# Reading a minibinder interface on sirohydrochlorin cobaltochelatase

The starting design is a 93-residue minibinder that lays one of its strands alongside a strand of its target, sirohydrochlorin cobaltochelatase from Lentilactobacillus. All structures and outcomes here are computed, and none has been tested in the laboratory.

Target sequence: MDRIKDEGFETVYVQSLHMIPGIEYHRLLQQVTKVRDRFSKVVVGKPMLVSYIDYVKVINFLRGVGGTLADNEAVLFMGHGTSDRAFTAYACLDHMLMGSQHYLGAVESYPDIQFEINRLKKDGITRVRLQPFMLVAGNHAHQDMASDKPTSWKRLLEASGIQVDAQLKGMGEYPFIQQQFIEHLKKQLKEVK

Starting design: RRFRIRPIVPDADLDAELLSEDDDEVRFRVRLDGHTLRVRIIADDDGEFDMVEARLGGRTFMNDVPVTDDDEIILHVGVVESDGEYFVMIPPD

This is the structural model for those sequences.
């Protein structure tokens, strides 16, 4: 932080590029506090899922993923688990998706993969597009979701009799997601005077 | 540690050039879809790289560095247009 050149009057844009307001978001806020004095203006954007309206917009977006799905097809999103109380966002999204062919769970959190498998089978799903609910398809998406390890979500779904198409496409690749983060940042710009 | 820069959108045209590197700071020039960014990865007092800064068009964007045990850290960078303005996205992972 001391090495950031302070020209005395710069505006800094901090985009908290997190899907949920979890422990990583709060850590970022703490780091920003340490450097706020070195800039004339610091703007911190909020995570994707803070307000009820955020959830509604994200749900409408998620329902469009995968395009037209046959009756036996579904999209299953895999979130990244967290120890922060923000883990409840995953269950909320999954519940709001009920009645559509879109499901959402979280690694080492709730709803877990076995819960989602049980629902998928009960609903007659035999083919799943498996995709990360993370901005970047990083190590968790490669290892926990798409790998050949017997504990990966792909392998667990296959072991239950479900065909899997694993997609290593992060949420950050979608224009809607990109624009929502910018909108969150712009909203904070209006509040910083 | 080693840093590699990739685009958030895999098809984007990105070129990263290492400008300088020492124990406290790593600097790149990043060309992405016709934009030129200056990227700095910055170490804390303990020598751990924990913040990334990107400059585009007189604006400064910051975020955390991805947490990992790997020897190589991949930073994903995007430039997004909104209402005639350009914003840098550097997701923390």
């Amino acid at each position: 932080m001391d090495r950031i050149k302070d020209e005395g009057f710069e505006t800094v844009y901090v985009q908290s590029l997190h899907m949920i307001p979890g422990i990583e978001y709060h850590r970022l806020l703490q780091q920003v506090t340490k450097v706020r004095d070195r800039f004339s203006k610091v703007v911190v954007g909020k995570p994707m899922l803070v307000s009820y309206i955020d959830y509604v917009k994200v749900i409408n977006f998620l329902r469009g993923v995968g395009g037209t799905l046959a009756d036996n097809e579904a999209v299953l999103f895999m979130g990244h688990g967290t120890s922060d109380r923000a883990f409840t966002a995953y269950a909320c999204l999954d519940h709001m998706l009920m009645g559509s062919q879109h499901y959402l769970g979280a690694v080492e959190s709730y709803p877990d993969i076995q819960f989602e498998i049980n629902r998928l089978k009960k609903d007659g799903i035999t083919r799943v597009r498996l995709q990360p609910f993370m901005l970047v398809a990083g190590n968790h998406a490669h290892q926990d979701m798409a790998s050949d390890k017997p504990t990966s979500w792909k392998r667990l779904l296959e072991a239950s009799g479900i065909q899997v198409d694993a997609q290593l496409k992060g949420m950050g690749e979608y224009p809607f997601i990109q624009q929502q983060f910018i909108e969150h940042l712009k909203k904070q710009l209006k509040e910083v005077k | 540690r080693r840093f590699r820069i990739r685009p958030i959108v895999p098809d984007a045209d990105l070129d990263a050039e290492l400008l300088s590197e020492d124990d406290d700071e790593v600097r790149f020039r990043v060309r992405l879809d016709g934009h030129t960014l200056r990227v700095r990865i910055i170490a804390d007092d303990d020598g751990e790289f924990d913040m990334v800064e990107a400059r585009l068009g007189g604006r400064t964007f910051m975020n955390d560095v991805p947490v990992t045990d790997d020897d190589e850290i991949i930073l994903h960078v995007g430039v997004v247009e909104s209402d005639g303005e350009y914003f840098v996205m550097i997701p923390p992972d």

Binder residues T60 and M62 form backbone hydrogen bonds with target Y13, and F61 between them rests against that tyrosine. Further along the binder, V80, F87 and M89 cover a patch formed by target L17 and the helix bearing Q178, I182 and L185. Each variant is compared with the parent sequence, meaning the best design so far.

## 1. I42→M

What happens when I42→M puts a more flexible side chain on a binder strand?

Result: Predicted affinity is essentially unchanged. Neither residue keeps a lasting contact with the target, and the parent sequence stays.

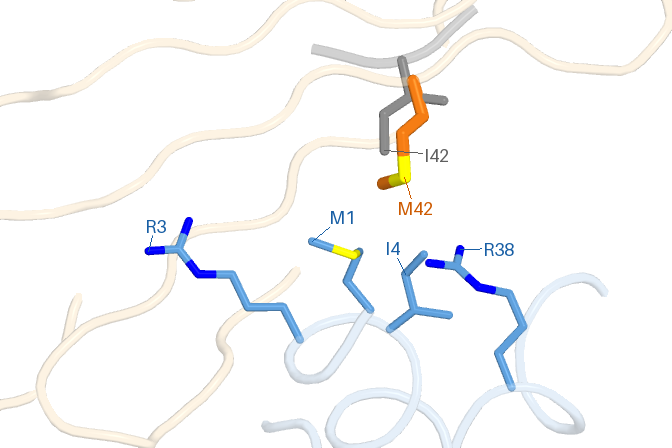
I42→M is shown with the old side chain in gray, the new one in orange, and target M1, R3, I4 and R38 in blue. The close-ups each come from a single predicted structure, whose polar contacts are dashed; some don't hold up in repeat predictions, and the text doesn't count them.

## 2. R55→H

Does it matter if R55→H swaps a long, charged side chain for a shorter, mostly neutral one?

Result: The substitution is expected neither to help nor to hurt, and is not kept. The salt bridge to target E10 disappears, while binder M62 gains contact with target V14. That bridge seems dispensable.

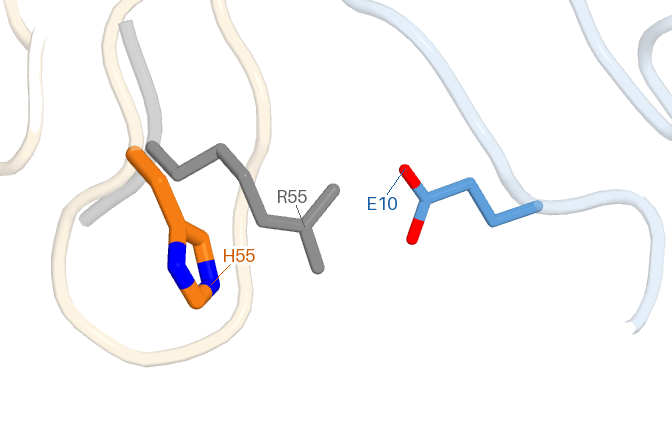
R55→H is shown with target E10.

## 3. R55→K

What about R55→K, which preserves the positive charge?

Result: Modelled affinity again holds level, so R55 remains. Lysine maintains the salt bridge to target E10 yet fares much like histidine, suggesting that this charge pair contributes little.

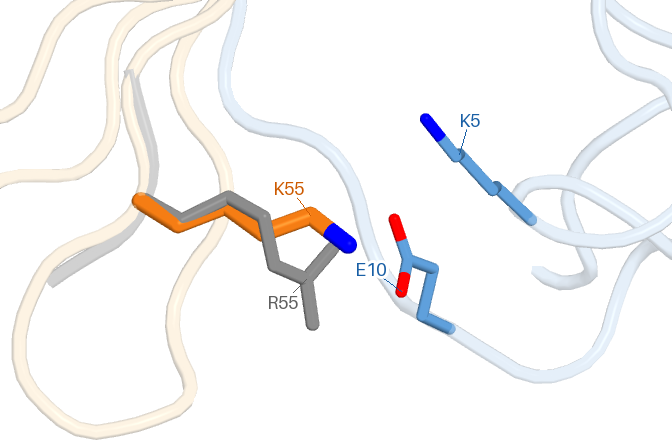
R55→K appears with target K5 and E10.

## 4. E81→F

How does the binder respond when E81→F replaces an acidic strand residue with an aromatic one?

Result: This is expected to reduce affinity, and E81 stays. Both residues hydrogen-bond to target Q179 through their backbone, so the contacts do not explain the loss.

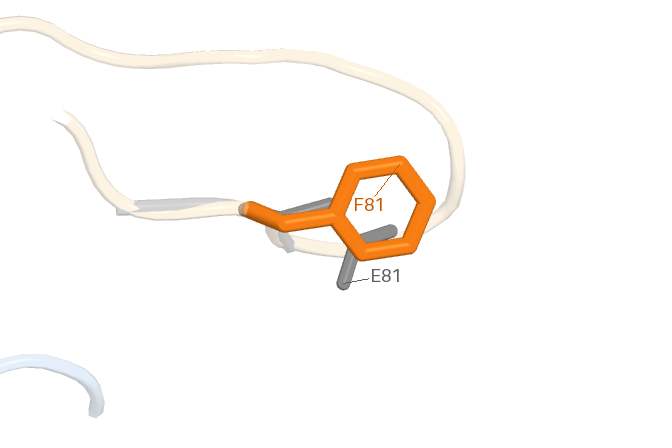
E81→F is shown with no target residue near enough to draw.

## 5. I8→Y and P91→L

What comes of enlarging a loop residue with I8→Y and a strand residue with P91→L?

Result: No real change in affinity is expected, and neither substitution is retained. Y8 keeps the contact with target G172 and adds V136, while L91 meets target L17, L135 and V136 just as proline does. Elsewhere, binder E53 gains a salt bridge to target R38, but binder R40 comes close to that same positive charge, and N63 loses its hydrogen bond to the backbone of target Q15. Gains and losses may cancel.

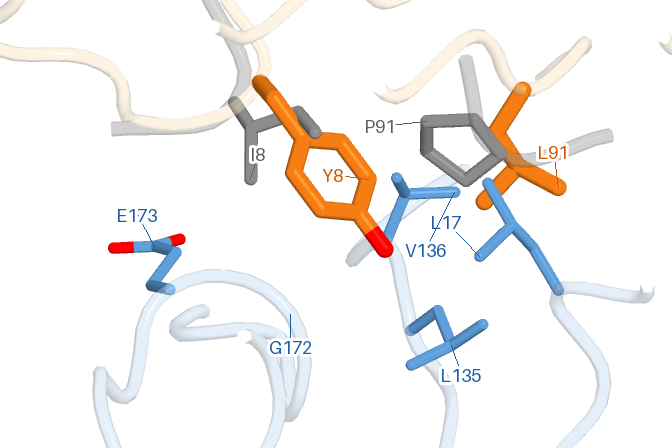
I8→Y and P91→L are drawn with target L17, L135, V136, G172 and E173.

## 6. M89→F

What does M89→F do by placing a rigid ring opposite the target helix?

Result: It is expected to enhance affinity, and this variant becomes the parent sequence. Methionine touches target L17 and Q178; phenylalanine also reaches Q15, F181 and I182. Binder S82 gains a hydrogen bond to target Q179 as well. In this sequence, the ring probably fills the largely hydrophobic space more completely.

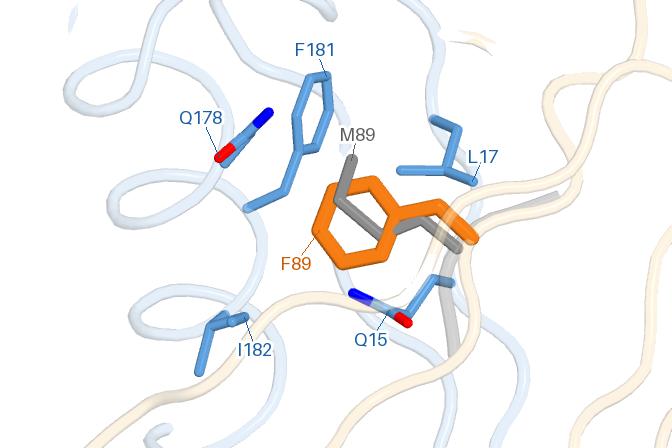
M89→F is shown among target Q15, L17, Q178, F181 and I182.

## 7. F61→L and E81→V

How do two aliphatic replacements, F61→L on the pairing strand and E81→V, fare together?

Result: The pair is expected to hurt badly and is dropped. L61 contacts target Q15 instead of Y13, and V81 only grazes target Q179, without the former backbone hydrogen bond. Binder R55 and T60 also let go of target E10, and T60 leaves target V12. This variant alone cannot divide the blame.

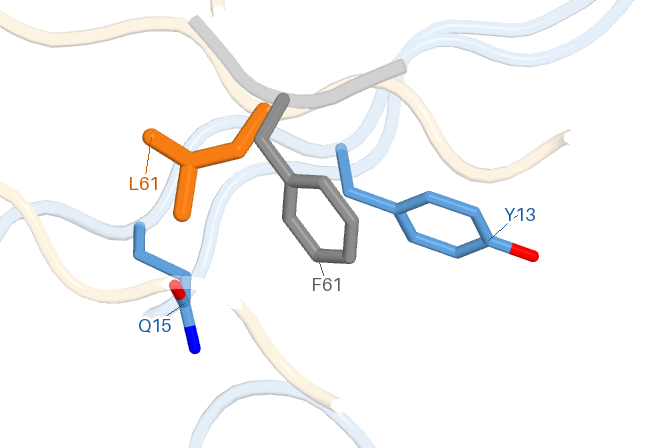
F61→L is shown with target Y13 and Q15.

## 8. F61→L

What does F61→L do by itself?

Result: It is expected to reduce affinity sharply, so F61 stays. Leucine again trades target Y13 for Q15, and neighboring binder T60 again loses target E10 and V12. A large loss therefore needs no change at position 81. The aromatic contact with Y13 may steady this stretch of the strand pairing.

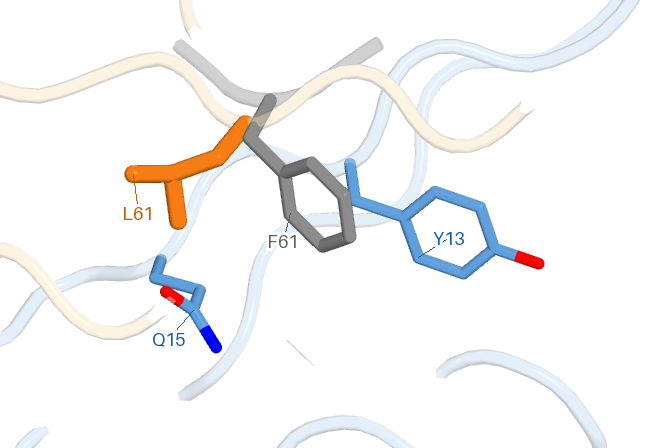
F61→L appears beside target Y13 and Q15.

## 9. G78→L and P91→A

What if G78→L adds bulk to one strand while P91→A trims the next?

Result: Together they are expected to help, and both join F89 in the parent sequence. L78 leans on target Q178, where glycine has no lasting contact. A91 gives up proline's packing against target L17, L135 and V136, merely brushing the first two. Binder R59 gains a hydrogen bond to target Y13, and M62 a backbone pairing with target Q15. The leucine's packing is a plausible cause, but neither substitution is tested alone.

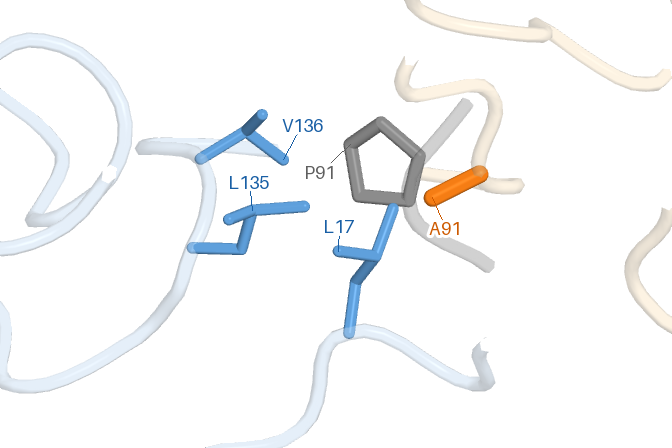
P91→A is drawn with target L17, L135 and V136.

## 10. D83→E and F87→G

What follows when D83→E lengthens an acidic loop residue and F87→G removes a ring?

Result: Affinity is expected to fall, and the parent sequence stands. E83 loses aspartate's salt bridge to target K186. F87 lies across target I182, L185 and K186, whereas glycine scarcely reaches I182. Uncovering the helix is probably costly, though the lost bridge may also contribute.

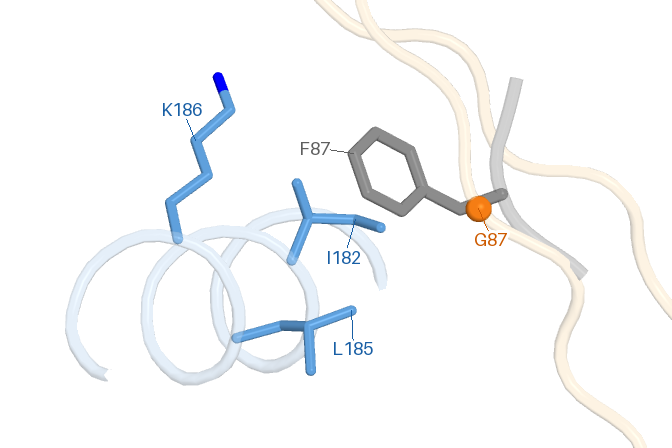
F87→G is shown with target I182, L185 and K186.

## 11. T36→V

Does T36→V, exchanging a hydroxyl for a methyl on a binder strand, make a difference?

Result: Predicted binding is about the same, and T36 stays. Neither residue engages the target consistently. Contacts gained elsewhere, including a salt bridge from binder E53 to target R38, bring no evident benefit.

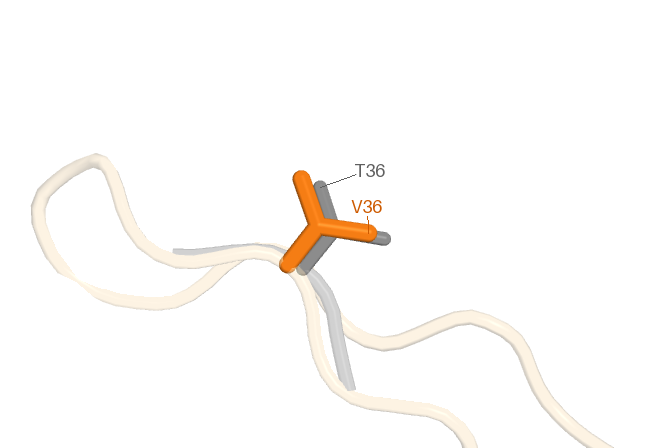
T36→V is shown with no target residue within drawing range.

## 12. E25→P and D44→E

How does the design take E25→P in a strand along with D44→E in a loop?

Result: The combination is expected to be neutral and is set aside. Position 25 makes no stable target contact either way. Unlike aspartate, the longer E44 forms a salt bridge to target R38, and binder D46 gains one to target K34. Such pairs may barely repay the cost of shedding water.

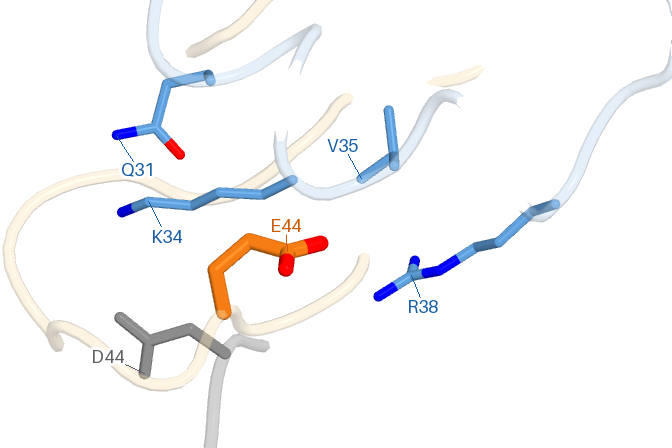
D44→E appears with target Q31, K34, V35 and R38.

## 13. G58→R and F89→Y

What is the effect of adding a loop charge with G58→R and a ring hydroxyl with F89→Y?

Result: Modelled affinity hardly moves, so neither is carried forward. G58 skims target E10, while arginine finds no regular partner. Y89 preserves the packing against target L17, Q178, F181 and I182 and adds hydrogen bonds to the backbone of Q178 and I182. The hydroxyl seems to fit, with no net advantage in this pair.

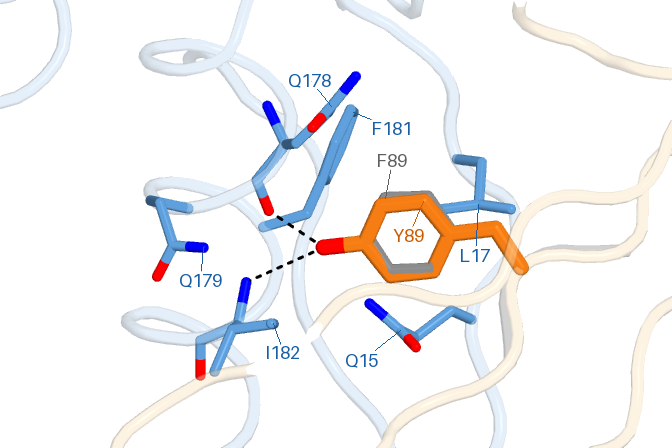
F89→Y is shown among target Q15, L17, Q178, Q179, F181 and I182.

## 14. L78→T and F89→W

What happens with a smaller, polar residue from L78→T and a larger ring from F89→W?

Result: This variant is expected to hurt binding and is discarded. T78 loses leucine's contact with target Q178. W89 keeps target L17 and F181 but loses Q178 and I182, and binder N63 parts from target S16. Both substitutions thin the packing on the helix, so either could be responsible.

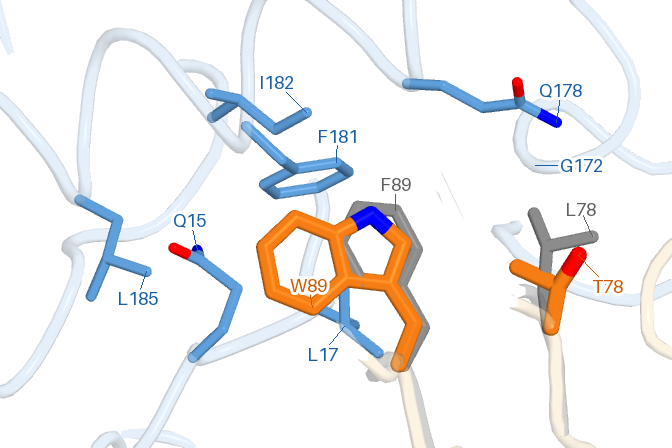
L78→T and F89→W are drawn with target Q15, L17, G172, Q178, F181, I182 and L185.

## 15. T60→A and F89→M

What if T60→A shortens a residue of the pairing strand while F89→M restores methionine?

Result: Affinity is expected to stay about level, and the parent sequence is retained. A60 loses the hydrogen bond to target E10 but keeps the contact with V12 and the backbone pairing with Y13. M89 gives up target F181 and I182. Given the earlier gain from phenylalanine, the contacts do not explain this tolerance; perhaps L78 lessens the need for a ring, or A60 compensates.

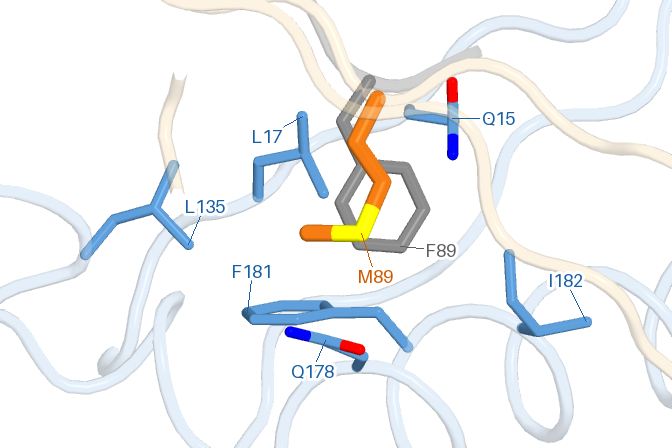
F89→M appears with target Q15, L17, L135, Q178, F181 and I182.

## The final design and what the target favors

The best design is variant 9, carrying G78→L, M89→F and P91→A. Together these are expected to enhance affinity greatly over the start, and the interface is modelled with confidence.

Final design: RRFRIRPIVPDADLDAELLSEDDDEVRFRVRLDGHTLRVRIIADDDGEFDMVEARLGGRTFMNDVPVTDDDEIILHVLVVESDGEYFVFIAPD

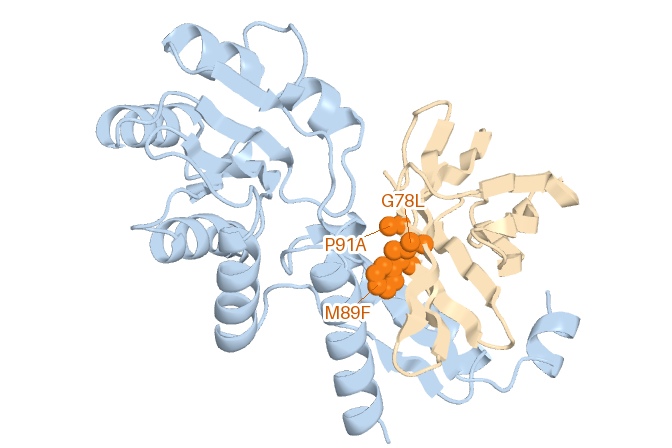
The whole final complex shows the target in pale blue, the binder in pale orange, and side chains that differ from the start as orange spheres.

The predictions favor a binder strand whose backbone pairs with target Y13 and Q15 through positions 60 and 62, with phenylalanine at 61 against Y13. Leucine at 61 is the clearest thing to avoid.

They also favor hydrophobic cover over target L17 and the helix from Q178 to K186, supplied by binder L78, V80, F87 and F89. Position 89 suits phenylalanine, although tyrosine and methionine are tolerated in later combinations, and position 91 can be as small as alanine. E81→F is disfavored, as are D83→E paired with F87→G and L78→T paired with F89→W. Salt bridges to target E10, K34 or R38 make little predicted difference, so strand pairing and helix packing appear to deserve attention first.